# Nanobody designs against a bacterial tautomerase domain protein

The nanobody covers a surface formed mainly by helices and loops on a bacterial 4-oxalocrotonate tautomerase domain-containing protein. All structures and outcomes described here come from computation, not measurement.

Target: MPDVPVLHVGQDLSRSTLDAIEAALVKAIAKHASCPPDWVHVIFTSDVRRPVETKNLSIQIFTGLVRDPVQVKALKEGVEAAVRVVLAREGISPRVEAMIFRPADTGIPLDRPGDPAALHGEKKKKS

Starting nanobody: QWQLVESGGGLVQAGGSLRLSCTASGRTLSSYIIGWYRQTAGNEREWVAYIDPDGKTKYADSVKGRFTISRDNAKNTVYLQMNSLKPEDTAVYYCAAYLKYYPPGSSYIELISWGQGTPVTVSS

Folding the sequences together gives this model.
Amino acid sequence: MPDVPVLHVGQDLSRSTLDAIEAALVKAIAKHASCPPDWVHVIFTSDVRRPVETKNLSIQIFTGLVRDPVQVKALKEGVEAAVRVVLAREGISPRVEAMIFRPADTGIPLDRPGDPAALHGEKKKKS
Amino acid sequence: QWQLVESGGGLVQAGGSLRLSCTASGRTLSSYIIGWYRQTAGNEREWVAYIDPDGKTKYADSVKGRFTISRDNAKNTVYLQMNSLKPEDTAVYYCAAYLKYYPPGSSYIELISWGQGTPVTVSS
Repeated sequence: MPDVPVLHVGQDLSRSTLDAIEAALVKAIAKHASCPPDWVHVIFTSDVRRPVETKNLSIQIFTGLVRDPVQVKALKEGVEAAVRVVLAREGISPRVEAMIFRPADTGIPLDRPGDPAALHGEKKKKS
Repeated sequence: QWQLVESGGGLVQAGGSLRLSCTASGRTLSSYIIGWYRQTAGNEREWVAYIDPDGKTKYADSVKGRFTISRDNAKNTVYLQMNSLKPEDTAVYYCAAYLKYYPPGSSYIELISWGQGTPVTVSS
């Protein structure tokens, strides 16, 4: 499932704007990652010390659904564009950056040699 | 790369039924999540339903109560039974295969393959 922390959200974004951003993220990610919308999980986070306004919105997308660099680029650009449309309605233009993180980039390899039965809810201890 | 093959599309009157099939040659589907998607002319593909290896199913709101996805592992086939068809169900229907794996800390899903599509036309 795509897990999507959105970082550095300021107090200048209302709840209704955050809901619109979430809906835009879910739609764009489901499209570009070719997945059911209900697999996309968005979390908004802010600096608890005193965030005043949104200046740099960082969208991190943790998913194994896209591997091809063209698809990764399309996902990144599609997500950034969709979020910028919502923010333009607020009259603000923070810097918006999306980054895609894949399981193979986490340093824990999964040795799955094309045996789907081995993936059916069980973990291999010998890899 | 192996491929999924859809079949069962065609022309049907509104209120009618069709059953689509999704199968693969040279690979069993039993451990894959299989999803159905549809695409109308000039629009994006939209998700319709999926079934996981345990037989759990999920449906888009637009098809709930009318469509049923099912799995027959002995025939290596996933079916989409489409009842009470409406003109807005007219689309090319695609199946997709996903592989779920369980690295430490989280489960991840990868898109493995698509079918070539089967056209469905629902006339009024």

Numbering is sequential along each chain, not by an antibody scheme. Initially, binder I33, Y50, Y98 and I109 surround target W39, and framework residues meet the target between K31 and P37. Binder K58 and E110 form salt bridges with target D38 and R67, respectively. Each design is built on, and compared with, the best design so far.

## 1. Y101F and I109L

This CDR3 pair is expected to reduce affinity greatly. Binder Y101 originally rests on target L110, and binder I109 on target W39. Both changes are conservative, yet the design cannot be placed reliably, leaving its contacts unknown.

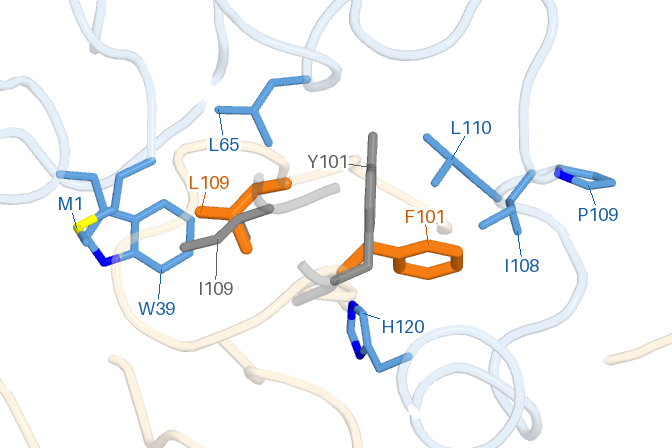
I109L and Y101F (old side chains gray, new orange) are shown with target W39, L65 and L110 (blue). Each close-up shows one of several predicted models, with close polar atoms joined by dashes; the text goes by what most predictions agree on, which may be fewer bonds.

## 2. D54F, Y101W and E110D

The predicted effect is strongly negative, and no dependable pose emerges. Binder D54, in CDR2, has no stable contact to lose. In CDR3, tryptophan may crowd target L110, or the shorter aspartate may struggle to reach target R67.

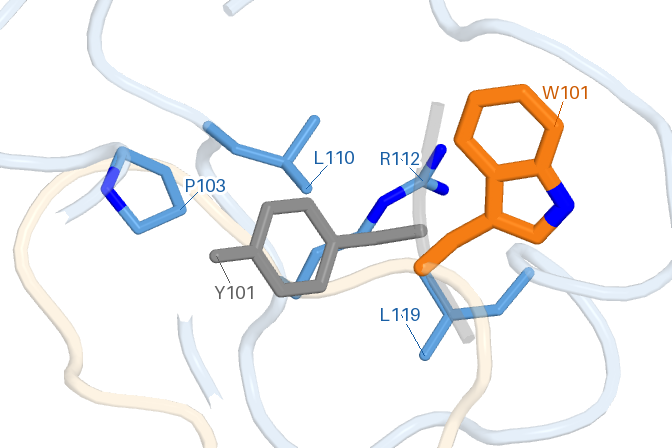
Y101W is overlaid on the earlier pose, with target P103, L110 and R112.

## 3. Y98F and I109V

This design is expected to be a much weaker binder. Binder Y98 hydrogen-bonds to the backbone of target S34 and lies against target W39 and L65. Phenylalanine lacks its hydroxyl, and valine offers target W39 less surface than isoleucine. With the pose uncertain, neither change can be singled out.

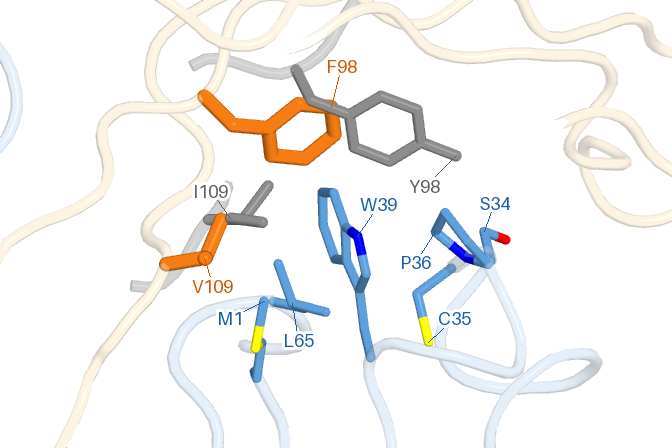
Y98F and I109V appear with target S34, W39 and L65.

## 4. I109L

Alone, I109L is predicted to be harmful. Leucine matches isoleucine in size but branches farther from the backbone. The new pose is unresolved, but the result suggests that shape matters beside target W39, beyond hydrophobicity alone.

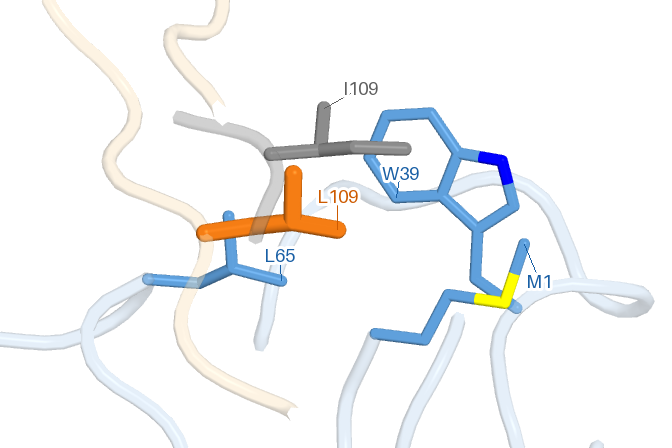
I109L is shown with target M1, W39 and L65.

## 5. Y98T, Y101I and S106R

These CDR3 changes are expected to reduce affinity, so the starting design stays. They remove the rings lying against target W39 and L110 and enlarge a serine that grazes target D3. Lost aromatic packing is plausible, though no trustworthy pose supports it.

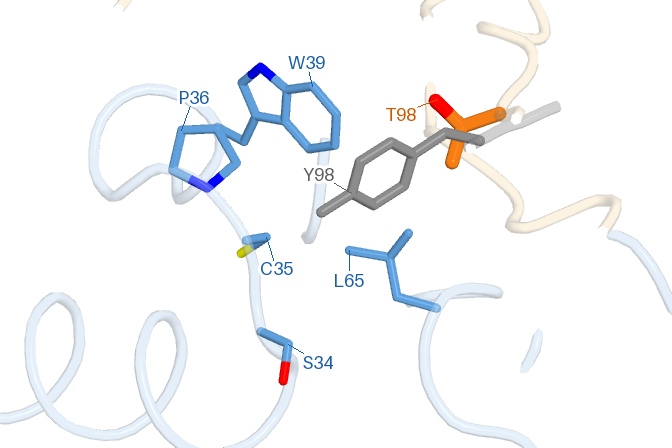
Y98T is shown with target S34, W39 and L65.

## 6. K58N, P103E and Y108F

The predicted effect is positive, and all three changes are carried forward. Binder position 58, in CDR2, trades its salt bridge with target D38 for a hydrogen bond, and in the shifted pose binder Y50 also leans on that aspartate. In CDR3, F108 keeps the ring contact with target P103, while binder E103, like the proline before it, has no steady partner. Closer packing around target D38 may contribute, but no change is isolated.

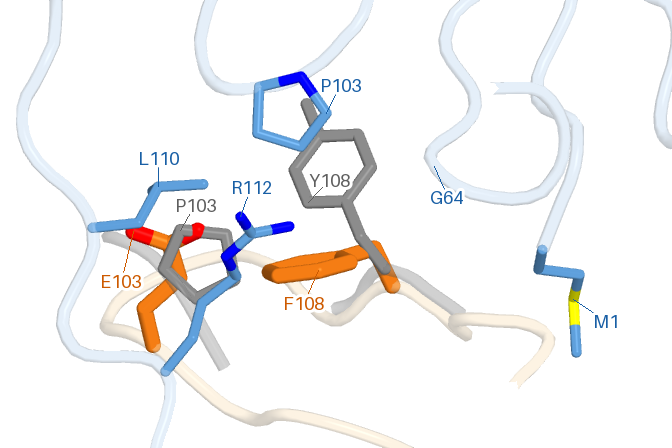
Binder Y108F and P103E appear with target G64, P103 and R112.

## 7. Y98H

Y98H is expected to enhance affinity and is retained. The smaller ring stays on target W39 but gives up target L65 and the hydrogen bond to target S34. As the nanobody shifts, its Y37 also loses a bond to target S34, and its E44 exchanges a salt bridge with target K31 for a hydrogen bond to target H32. The backbone of binder R45 now bonds to target S34, and binder W47 reaches target C35. The benefit may come from this reseating of the framework.

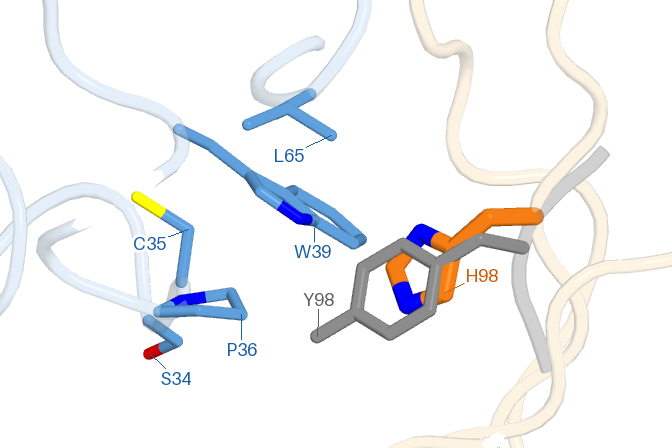
Y98H is shown with target S34, W39 and L65.

## 8. L111Q

This CDR3 change is predicted to be very harmful. Binder L111 packs against target L65 and makes a backbone-to-backbone hydrogen bond with target G64, whereas glutamine only brushes both. The nonpolar side chain probably helps hold the backbone in bonding position.

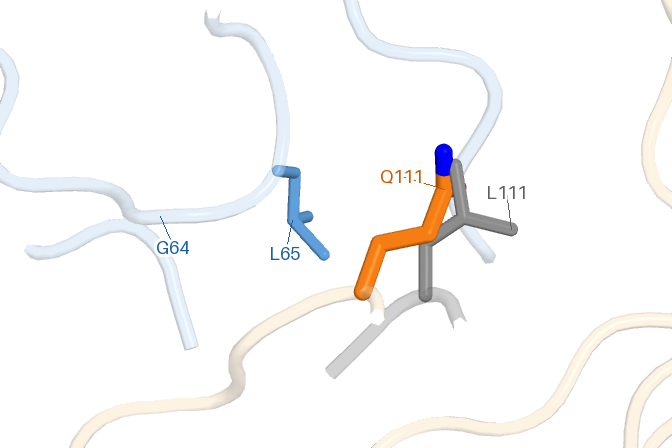
L111Q appears with target G64 and L65.

## 9. Y32Q, E103D and F108L

The design is far inferior by the score. Binder positions 32 (CDR1) and 103 lack stable contacts before and after. Binder L108 keeps target P103 and adds target F62, but the pose moves and binder L111 loses both target G64 and L65. That loss, echoing design 8, may outweigh the added packing.

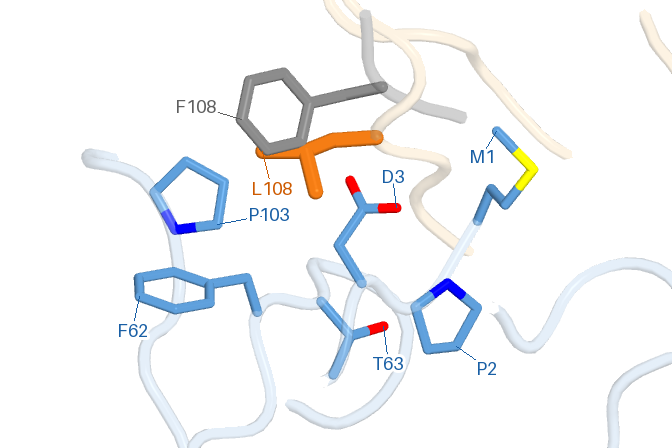
F108L is shown with target M1, F62 and P103.

## 10. F108I and L111Q

A much weaker binder is expected from this pair. It removes the ring resting on target P103 and the leucine beside target L65, and the resulting placement is unreliable. Because L111Q is damaging alone, the role of F108I is unclear.

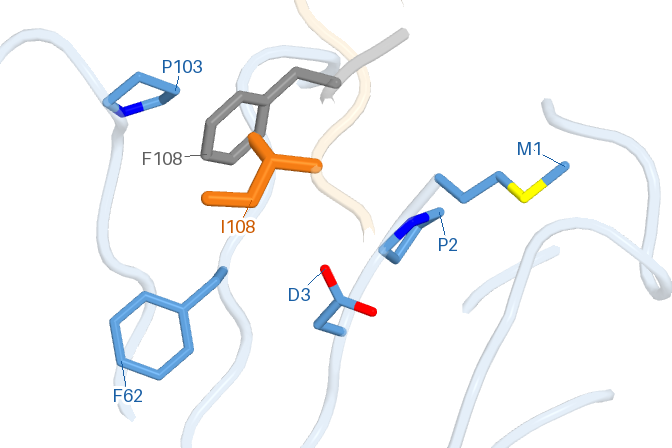
F108I appears with target M1, F62 and P103.

## 11. E110V and I112M

These CDR3 changes are expected to reduce affinity sharply. Binder E110 lies against target G64 and pairs with target R67, while binder I112 has no lasting contact. Valine cannot form the salt bridge, a possible cause, although the new interface is undetermined.

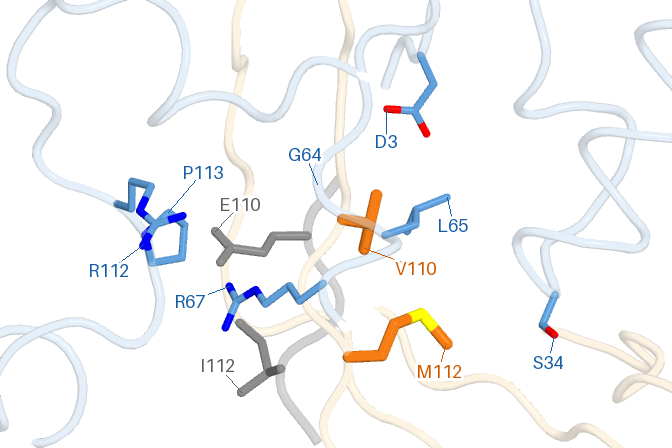
E110V and I112M are overlaid on the earlier pose, with target G64, L65 and R67.

## 12. L99I, Y101M and E110H

Here the predicted effect is negative. Binder position 99 remains without a steady contact, and M101 loses the tyrosine's faint touch on target R112 and P113. Binder H110 meets target G64 and P103 but forms no salt bridge with target R67. New packing, of binder F108 on target F62 and binder I109 on target L65, apparently fails to compensate.

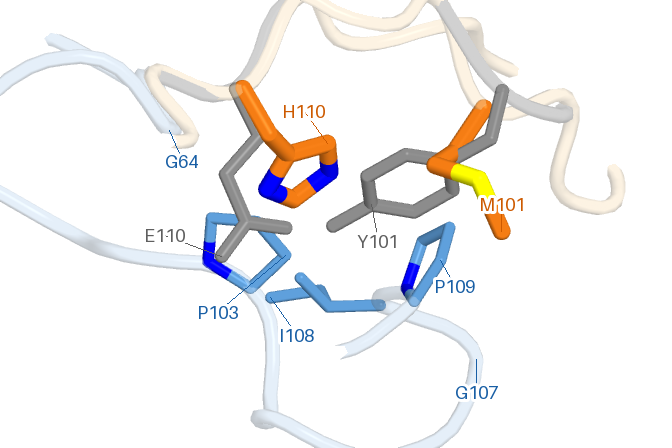
E110H and Y101M appear with target G64, P103 and P109, with the old binder overlaid on the new pose.

## 13. L99K and S107P

This CDR3 pair is predicted to be helpful and joins the best design so far. The pose shifts, bringing binder K99 just within reach of target D115, while binder position 107 grazes target D3 instead of M1. Such faint contacts do not explain the gain, though charge attraction or a loop stiffened by proline might.

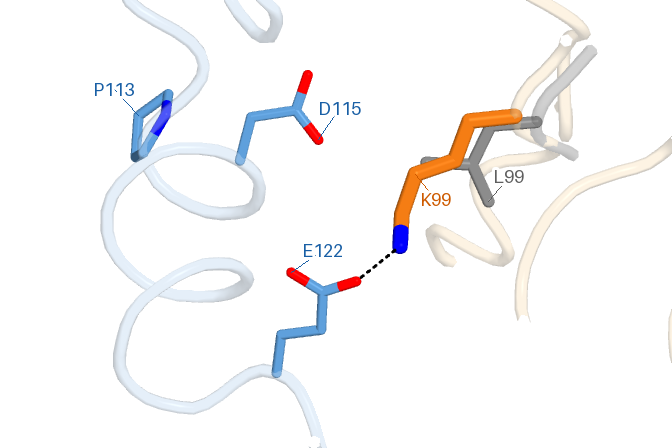
L99K is shown with target P113, D115 and E122.

## 14. Y50K, Y101F and S106R

By the score, this design is inferior. In CDR2, binder Y50 covers target P36, D38 and W39 and hydrogen-bonds to the aspartate. Lysine keeps the proline and tryptophan contacts and forms a salt bridge with target D38, but binder N58 loses its bond there. Binder R106 forfeits the serine's hydrogen bond to target D3. These losses may outweigh new packing of binder F101 on target L110 and binder W114 on target S34.

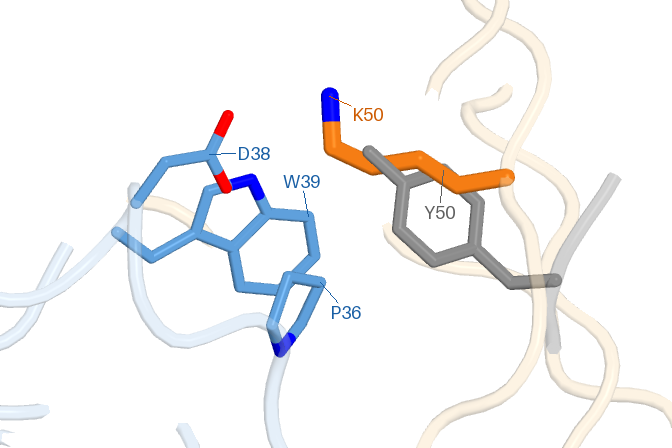
Y50K appears with target P36, D38 and W39.

## 15. N58F, F108Y and L111G

Together these changes are predicted to be very harmful, and no credible pose results. Phenylalanine cannot hydrogen-bond to target D38, tyrosine returns a hydroxyl near target P103, and glycine may loosen the backbone that pairs with target G64. Any of them could be responsible.

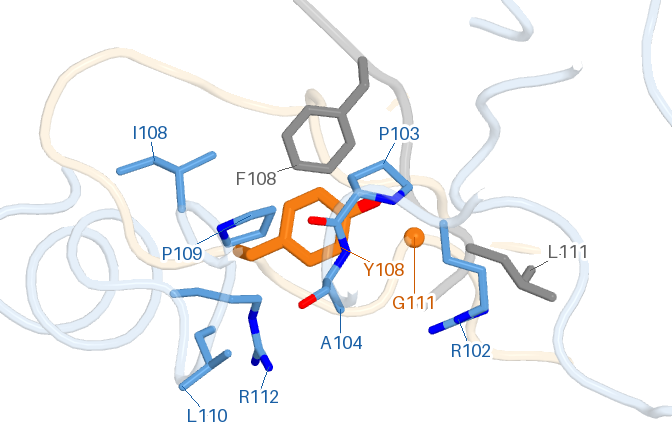
F108Y and L111G are overlaid on the earlier pose, with target P103, L110 and R112.

## 16. N58D and H98M

The design is expected to be a weaker binder. Binder D58 replaces a hydrogen bond to target D38 with a nearby like charge, which probably repels it. Binder M98 still meets target W39, and binder Y37 gains target S34, but binder I33, E44 and W47 lose their packing on target W39, K31 and P37, respectively. Either change could drive this rearrangement.

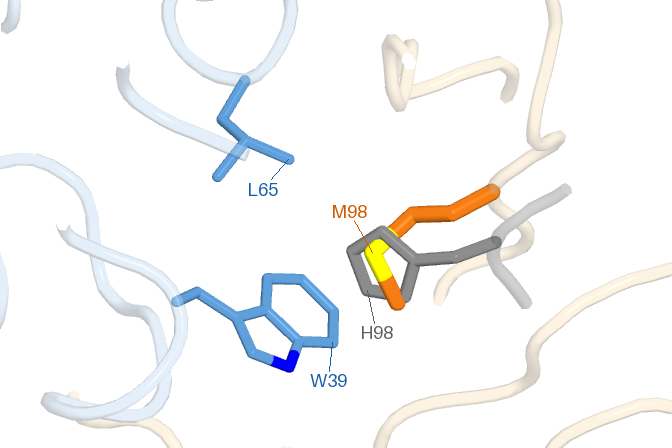
H98M is shown with target W39 and L65.

## 17. T28Q and S31D

These CDR1 changes are predicted to be harmless but bring no clear gain, so they are not kept. The pose shifts, yet neither position steadily engages the target before or after.

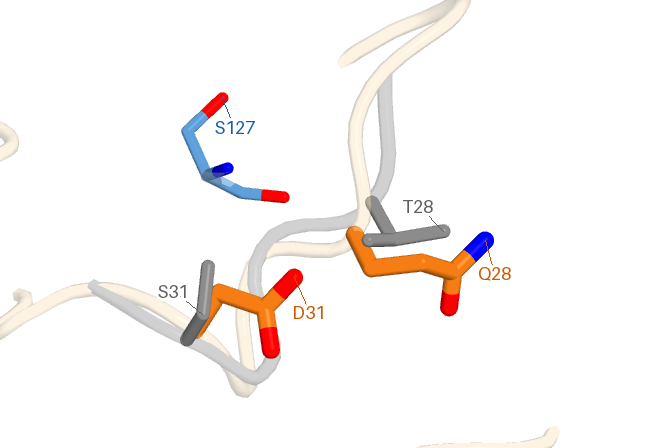
S31D and T28Q appear with target S127, with the old binder overlaid on the new pose.

## What the predictions favor

Design 13 is the best overall, carrying K58N, Y98H, L99K, P103E, S107P and Y108F. It is far superior to the start by the score, and its interface is predicted with moderate confidence.

Final nanobody: QWQLVESGGGLVQAGGSLRLSCTASGRTLSSYIIGWYRQTAGNEREWVAYIDPDGKTNYADSVKGRFTISRDNAKNTVYLQMNSLKPEDTAVYYCAAHKKYYEPGSPFIELISWGQGTPVTVSS

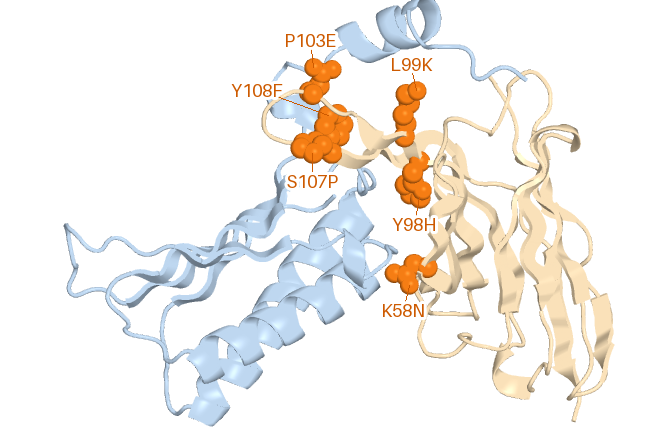
The final complex is shown with the target pale blue, the binder pale orange and side chains that differ from the start as orange spheres.

The predictions favor surrounding target W39 with rings and branched nonpolar side chains: binder I33, Y50, H98 and I109. Single changes support histidine over tyrosine at 98 and isoleucine over leucine at 109. Alongside, framework E44, R45 and W47 hold the target stretch from K31 to P37. Leucine is strongly preferred to glutamine at binder position 111, whose backbone pairs with target G64.

Combined changes give more tentative guidance. They favor neutral hydrogen-bond donors facing the target's aspartates (binder Y50 and N58 for D38, binder S106 for D3) and binder F108 against target P103. Glutamate also seems worth keeping at binder position 110, although its salt bridge is not among the final contacts. The predictions argue against placing an acid beside target D38, trading established polar contacts for extra packing, and assuming that conservative CDR3 changes are safe.